The target was a conserved repeat domain-containing protein from Bacteroidota.

Target sequence: MEVKADKSEMTADDTITFTVNVKNTGKVDGAEVVQLYVSDLKSSLPRPLKELKGFDKVFLKAGESKDVTITIDQSALSFFDPVKHDWVAEPGEFEVLVGSSSSDIRTTAKFTLR

Starting minibinder sequence: RKFDSYKEMAREVAELVGVDPDNVAYKANYLPFNDVTIIELYDYESGTLYAFAFDADGNVIRLDQ

The two are predicted to dock like this:
Amino acid sequence: MEVKADKSEMTADDTITFTVNVKNTGKVDGAEVVQLYVSDLKSSLPRPLKELKGFDKVFLKAGESKDVTITIDQSALSFFDPVKHDWVAEPGEFEVLVGSSSSDIRTTAKFTLR
Amino acid sequence: RKFDSYKEMAREVAELVGVDPDNVAYKANYLPFNDVTIIELYDYESGTLYAFAFDADGNVIRLDQ
């Protein structure tokens, strides 16, 4: 499983698209789960270490590979600020973490919100 | 209409995690290539953020822990 981003920096009105290559290395055909998390590396407020931002499930024959596409925008990068009583996004460095579950992260990439 | 669906999804998240559905903030992020909606729910009482994925039919997708 390998993740690639279409850009390393995004602005408020942009989206960022991740392509995740998934391969069934097993001997049995089956569905494979892709979970995409984002981490805010320098948040001004407490945020979870990983926040779920993407999900897909794809069927793969044994040995087959497919690319999964997940697109997020600035809204996906927001956190709830209890003082402002609103969802806010802050410019900064983020990391995308991709795996089959929150405890099975297999590939990462970094990007910046400007 | 979609907004009403998102409110219902948020209430389901609140029930699944055991928080007051009337004491939360939520937002929805729709993933167009995957036809999945991510519901994020902030519990005002505890300050905890929860997130669940919903399929195209509005059913929660059970994620592994």
């Amino acid at each position: 499983m390998e993740v690639k981003a279409d850009k390393s920096e995004m602005t408020a009105d942009d989206t960022i698209t991740f392509t995740v290559n998934v391969k069934n290395t097993g001997k049995v055909d089956g569905a494979e789960v892709v979970q995409l998390y984002v981490s805010d590396l320098k948040s001004s407020l407490p945020r979870p270490l990983k926040e779920l931002k993407g999900f897909d499930k794809v069927f793969l024959k044994a040995g087959e590979s497919k690319d999964v596409t997940i697109t997020i925008d600035q809204s996906a990068l927001s956190f709830f600020d209890p003082v402002k009583h609103d969802w806010v996004a802050e410019p900064g460095e983020f990391e995308v973490l991709v795996g089959s579950s929150s405890s099975d992260i297999r590939t990462t990439a970094k990007f910046t919100l400007r | 209409r979609k907004f009403d669906s998102y409110k219902e999804m948020a209430r389901e998240v609140a029930e699944l995690v055991g928080v007051d559905p009337d004491n939360v903030a939520y937002k929805a992020n729709y993933l167009p290539f995957n036809d999945v909606t991510i519901i994020e729910l902030y519990d005002y009482e505890s300050g905890t953020l929860y997130a669940f994925a919903f399929d195209a039919d509005g059913n929660v997708i059970r994620l592994d822990q």

All structures and changes in binding described here were predicted by computation, and none was checked by measurement.

The first mutant put glutamate in place of the binder's Phe33, a loop residue lying against the target's Thr69 and Thr71, and glutamine in place of Leu49, which touched the target's Pro48, Glu51 and Trp87 from strand 3. The modelled interface was about as good as the original, and the starting design was kept. Glu33 formed a hydrogen bond to Thr71, perhaps offsetting some lost packing, while Gln49 touched only Pro48.

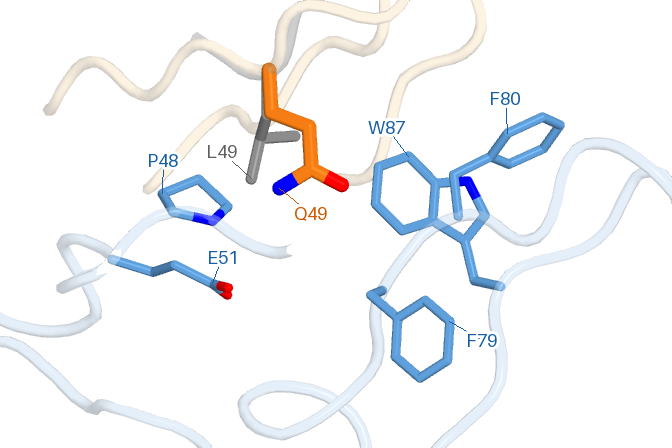
Glutamine in place of Leu49 near the target's Pro48, Glu51 and Trp87, with the old side chain gray, the new one orange and target residues blue. These views use one predicted model apiece and draw its polar contacts as dashes; a bond that most other predictions lack is treated as absent in the text.

Next came valine in place of Ile38, which sat on strand 2 against the target's Leu52 and Lys53, with arginine in place of Leu63, which met the target's Gln35, Leu52 and Phe55 from strand 4. Against the starting design, this mutant was predicted to bind far more weakly. No reliable complex emerged. Both mutations may have removed nonpolar packing around Leu52.

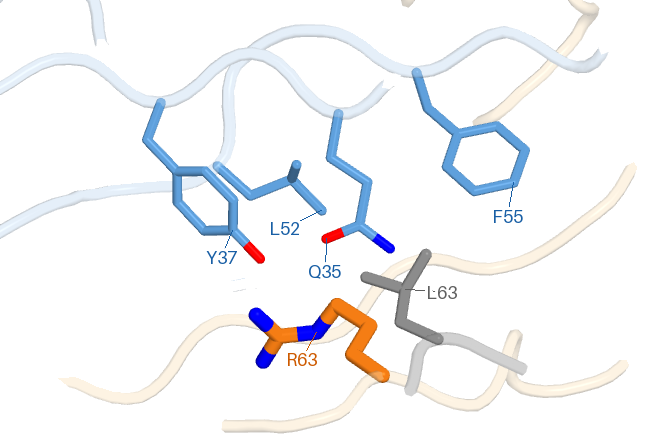
Arginine in place of Leu63, with the target's Gln35, Tyr37, Leu52 and Phe55.

Another mutant had serine in place of Phe33, the ring against the two target threonines, and isoleucine in place of Leu49, beside the target's Pro48, Glu51 and Trp87. With these, the binder was expected to bind much less avidly. Its position on the target was uncertain, so contacts could not show why this pair fared so differently from the earlier one at the same sites.

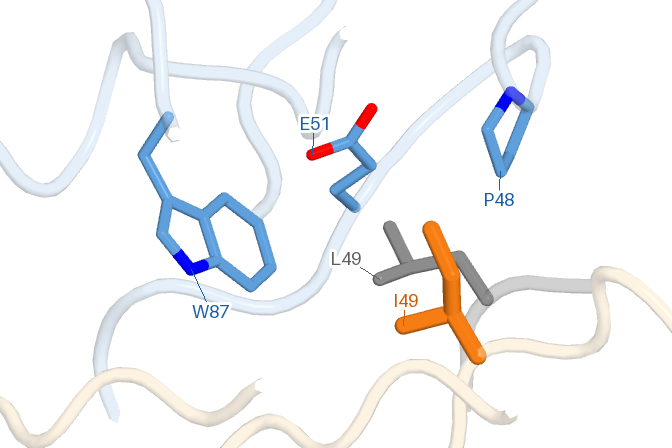
Isoleucine in place of Leu49, with the target's Pro48, Glu51 and Trp87.

Two loop mutations followed: tyrosine in place of Asn34, which hydrogen-bonded to the target's Asp56 and the backbone of Thr69, and leucine in place of Tyr44, which rested on the target's Phe80 and His85 and hydrogen-bonded to the latter. Had these been adopted, the predicted hold on the target would have been far weaker. The binder found no dependable placement. Lost hydrogen bonds at either loop could have been responsible.

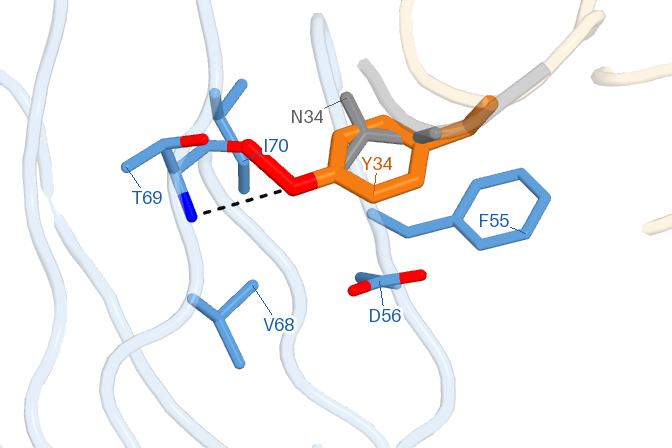
Tyrosine in place of Asn34, with the target's Phe55, Asp56 and Thr69.

Phenylalanine was then tried in place of Tyr26, a strand 1 residue whose backbone hydrogen-bonded to the target's Trp87. Predicted affinity stayed about the same, and the mutation was not kept. Phe26 made the same backbone bond, which presumably had no need of the tyrosine hydroxyl.

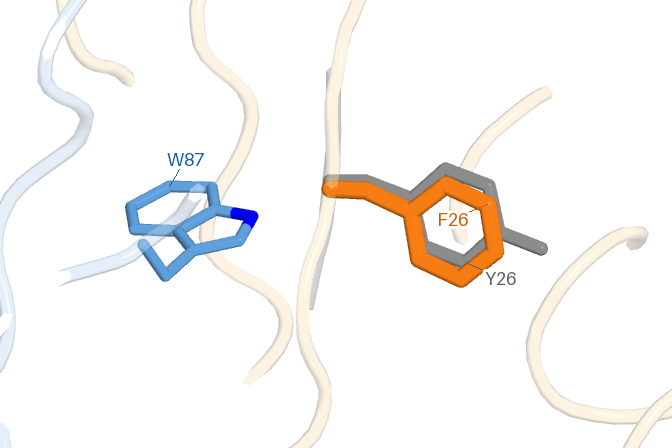
Phenylalanine in place of Tyr26, with the target's Trp87.

Valine in place of Ile38, the binder residue against the target's Leu52 and Lys53, was also tested alone. The computed interface was far poorer than that of the starting design. No trustworthy binding arrangement was found. Valine is just one carbon smaller, suggesting that this site needed the full reach of isoleucine. This mutation alone could have accounted for the earlier loss, leaving the effect of Arg63 unknown.

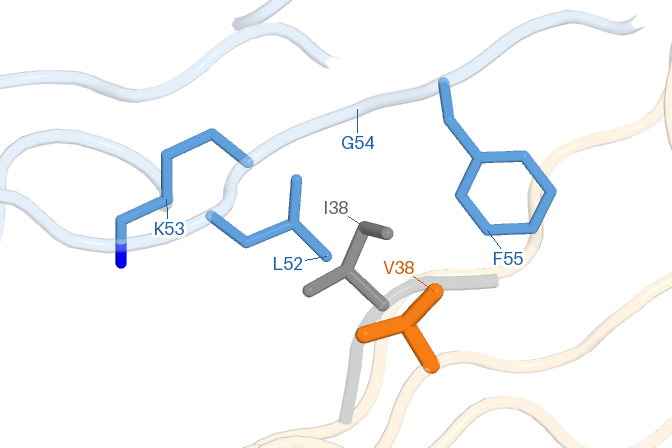
Valine in place of Ile38, with the target's Leu52, Lys53 and Phe55.

The next mutant had only threonine in place of Asn34, the binder's link to the target's Asp56 and Thr69. Compared with the starting design, it was predicted to bind much more weakly. The complex could not be modelled with confidence. Threonine is polar too, but its short, branched side chain probably could not span both partners as the asparagine amide had.

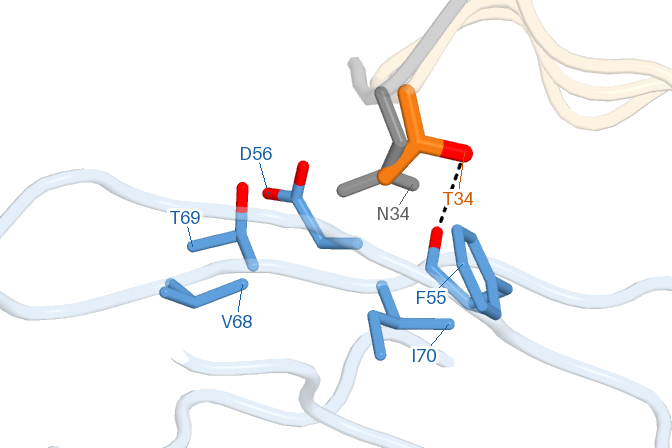
Threonine in place of Asn34, with the target's Phe55, Asp56 and Thr69.

On strand 3, tyrosine went in place of Leu49, which touched the target's Pro48, Glu51 and Trp87, and phenylalanine in place of Ala51, which only grazed the target's Leu52. With both, the binder was expected to bind far more avidly, and this became the best design so far. Tyr49 lay against Pro48 and Trp87 and hydrogen-bonded to the backbone of the target's Phe80, while Phe51 covered Pro48, Glu51 and Leu52. The binder's Lys27 also gained hydrogen bonds to the target's Ser78. The two rings likely filled space that the smaller residues had left open, though their contributions could not be separated.

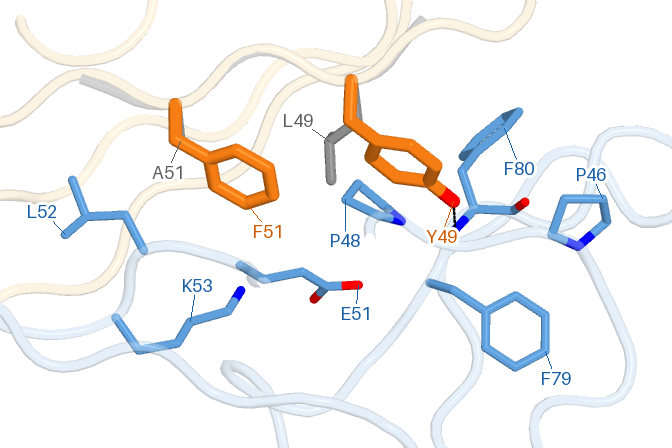
Tyrosine in place of Leu49 and phenylalanine in place of Ala51, with the target's Pro48, Glu51, Leu52 and Phe80.

On that new background, tyrosine was put in place of the binder's Phe52, a strand 3 residue with no lasting target contact. Adopting it would have left the target held about equally tightly in the prediction, and it was set aside. Tyr52 also stayed clear of the target, so its hydroxyl apparently had little to offer.

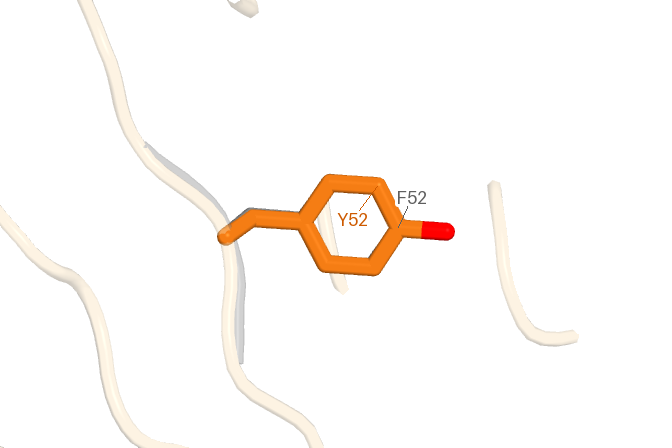
Tyrosine in place of Phe52, with no target residue close enough to be drawn.

The following mutant combined arginine in place of Glu15, in the binder's helix, with alanine in place of Arg62, on strand 4. Neither original residue touched the target consistently. Predicted affinity went up, and both mutations entered the best design so far. Arg15 remained away from the interface, while Ala62 settled against the target's Phe55, a contact that the binder's Leu63 gave up. The binder's Asp64 also reached the target's Tyr37. Removing a long, charged side chain may have let the strand reseat, but an indirect effect of Arg15 could not be excluded.

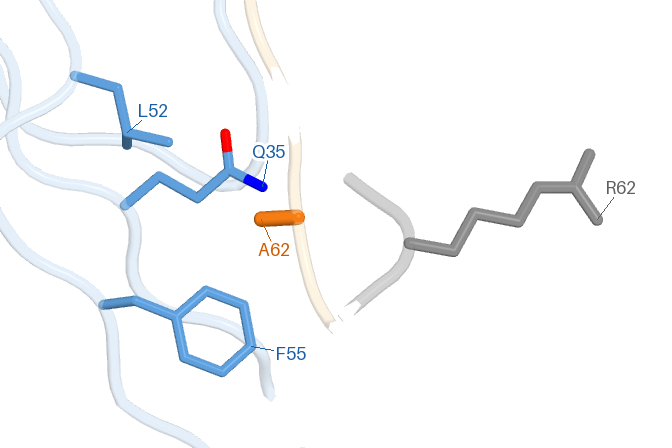
Alanine in place of Arg62, with the target's Gln35, Leu52 and Phe55.

Isoleucine was next tried in place of Asn34, with its hydrogen bonds to the target's Asp56 and Thr69. The modelled interface fell far below that of the best design so far. Ile34 rested on the target's Phe55 and Asp56 but made neither bond. The binder also shifted, and its strand 1 lost hydrogen bonds to the target's Trp87, Ser75 and the backbone of Ser78. Together with the tyrosine and threonine mutants, this suggested that the asparagine helped keep the whole binder aligned.

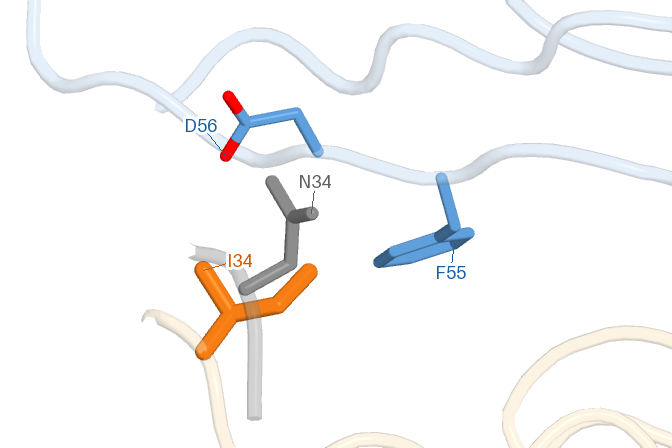
Isoleucine in place of Asn34 near the target's Phe55 and Asp56, with the old binder laid onto the new pose.

Glutamate then went in place of Tyr49, which contacted the target's Pro48, Trp87 and Phe80 backbone, and isoleucine in place of Phe51, which covered the target's Pro48, Glu51 and Leu52. Against the best design so far, this mutant was predicted to bind more weakly. Glu49 lost the tyrosine's contacts and brought a negative charge close to the target's Glu51. Ile51 kept Glu51 and Leu52 but missed Pro48. Repulsion and reduced packing probably both played a part.

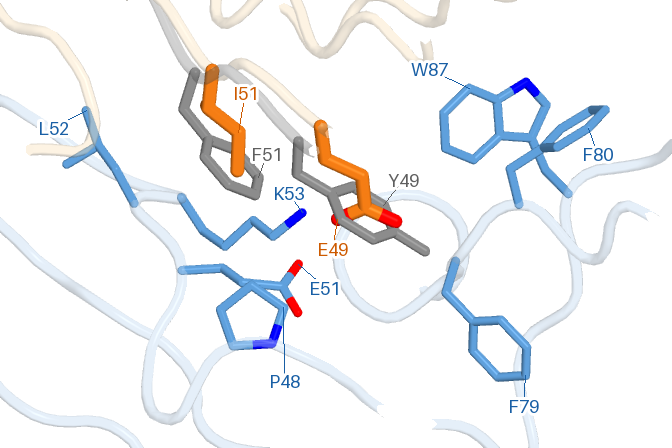
Glutamate in place of Tyr49 and isoleucine in place of Phe51, with the target's Pro48, Glu51, Leu52 and Trp87.

Another pair was leucine in place of Asn29, which hydrogen-bonded to the target's Ser75 and touched Ala76 from strand 1, and methionine in place of Tyr49, the ring against the target's Pro48 and Trp87. With these, the binder was expected to bind much less avidly. Leu29 met the target's Lys53 and Ala76, Met49 touched only Pro48, and the backbone bond from the binder's Tyr26 to Trp87 disappeared. Neither new side chain replaced the hydrogen bond of its predecessor, which may have loosened this side of the interface.

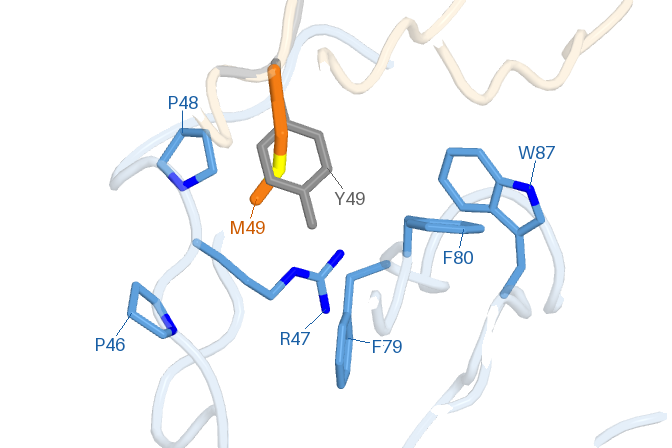
Methionine in place of Tyr49, with the target's Pro48, Phe80 and Trp87.

Leucine was tested in place of Ala62, whose methyl group met the target's Phe55. Had it been adopted, the target would have been held more weakly according to the prediction. Leu62 reached the target's Gln35 and Leu52 as well as Phe55, so the added contacts did not explain the result. Since the design with arginine here had also fared worse, the position may have suited a small residue.

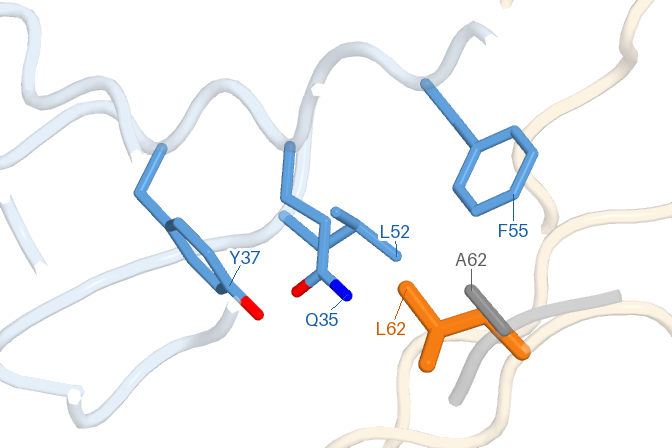
Leucine in place of Ala62, with the target's Gln35, Leu52 and Phe55.

Phenylalanine was then put in place of Lys27. This strand 1 lysine lay along the target's Trp87 and hydrogen-bonded to the backbone of Ser75 and to both backbone and side chain of Ser78, although it sat near the target's positive Lys53. Predicted affinity dropped sharply. No convincing complex was obtained. A phenyl ring cannot donate those hydrogen bonds, which likely mattered more than relief from the neighbouring charge.

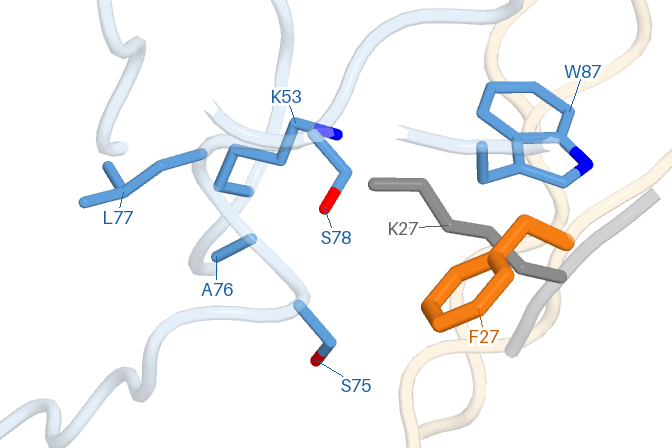
Phenylalanine in place of Lys27, with the target's Lys53, Ser75, Ser78 and Trp87.

On strand 2, asparagine went in place of Ile38, against the target's Leu52 and Lys53, and valine in place of Tyr42, against the target's Phe80. The computed interface was much worse than that of the best design so far. Asn38 traded its packing for a hydrogen bond to the Leu52 backbone, and Val42 touched the target's Trp87 instead of Phe80. The loss fitted a need for isoleucine's nonpolar bulk at position 38, though the missing tyrosine ring may have contributed.

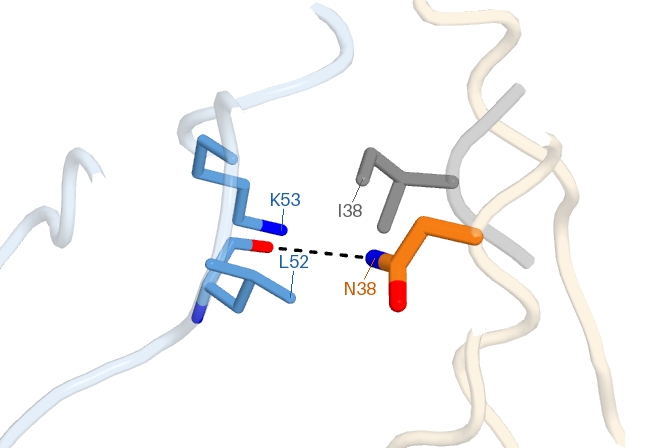
Asparagine in place of Ile38, with the target's Leu52 and Lys53.

Alanine was tried in place of Asp64, a strand 4 residue pressed against the target's Tyr37 and Leu52. Compared with the best design so far, this mutant was predicted to bind more tightly, and the mutation was kept. Ala64 only brushed those two residues, so the gain probably came from removing a carboxylate from a largely nonpolar surface, where it would be costly to strip of water.

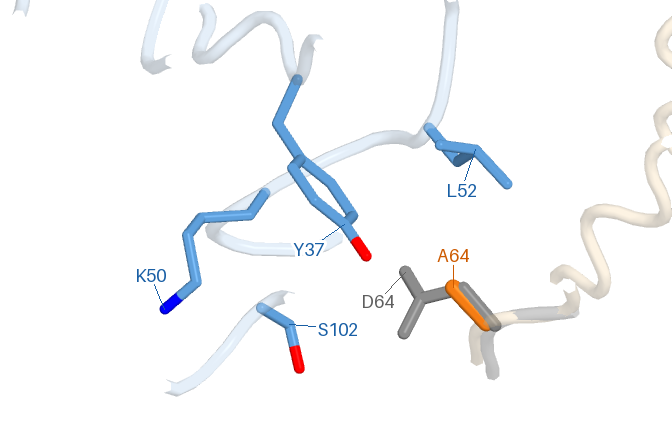
Alanine in place of Asp64, with the target's Tyr37 and Leu52.

That mutant was the best design overall, carrying Arg15, Tyr49, Phe51, Ala62 and Ala64. It had a confidently modelled interface and was predicted to bind far better than the starting design.

Final sequence: RKFDSYKEMAREVARLVGVDPDNVAYKANYLPFNDVTIIELYDYESGTYYFFAFDADGNVIALAQ

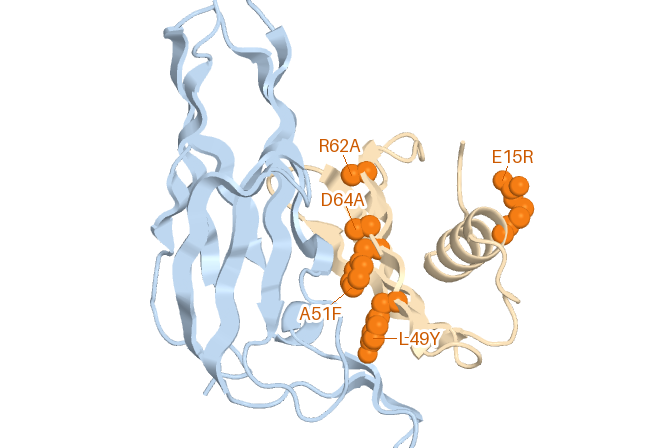
The final complex, with the target pale blue, the binder pale orange and side chains that differ from the start as orange spheres.

The predictions favored a binder with precise polar anchors around a nonpolar centre. The anchors were Asn34, bridging the target's Asp56 and Thr69, and Lys27, bonded to the target's Ser75 and Ser78, with likely support from the binder's Asn29 and the backbone of residue 26. In the centre, the target's Leu52 and Lys53 called for the full length of Ile38. The aromatic pair Tyr49 and Phe51 suited the target surface formed by Pro48, Leu52 and Trp87, while the binder's Tyr42 and Tyr44 covered the target's Phe80, although neither was tested alone. On strand 4, alanine was favored at position 62, facing the target's Phe55, and at position 64, near its Tyr37 and Leu52.

The changes to avoid, by these predictions, were replacing Asn34, swapping Lys27 for a nonpolar ring, shortening Ile38, adding bulk at position 62, leaving an acid at position 64 and, less certainly, placing one at position 49 beside the target's Glu51.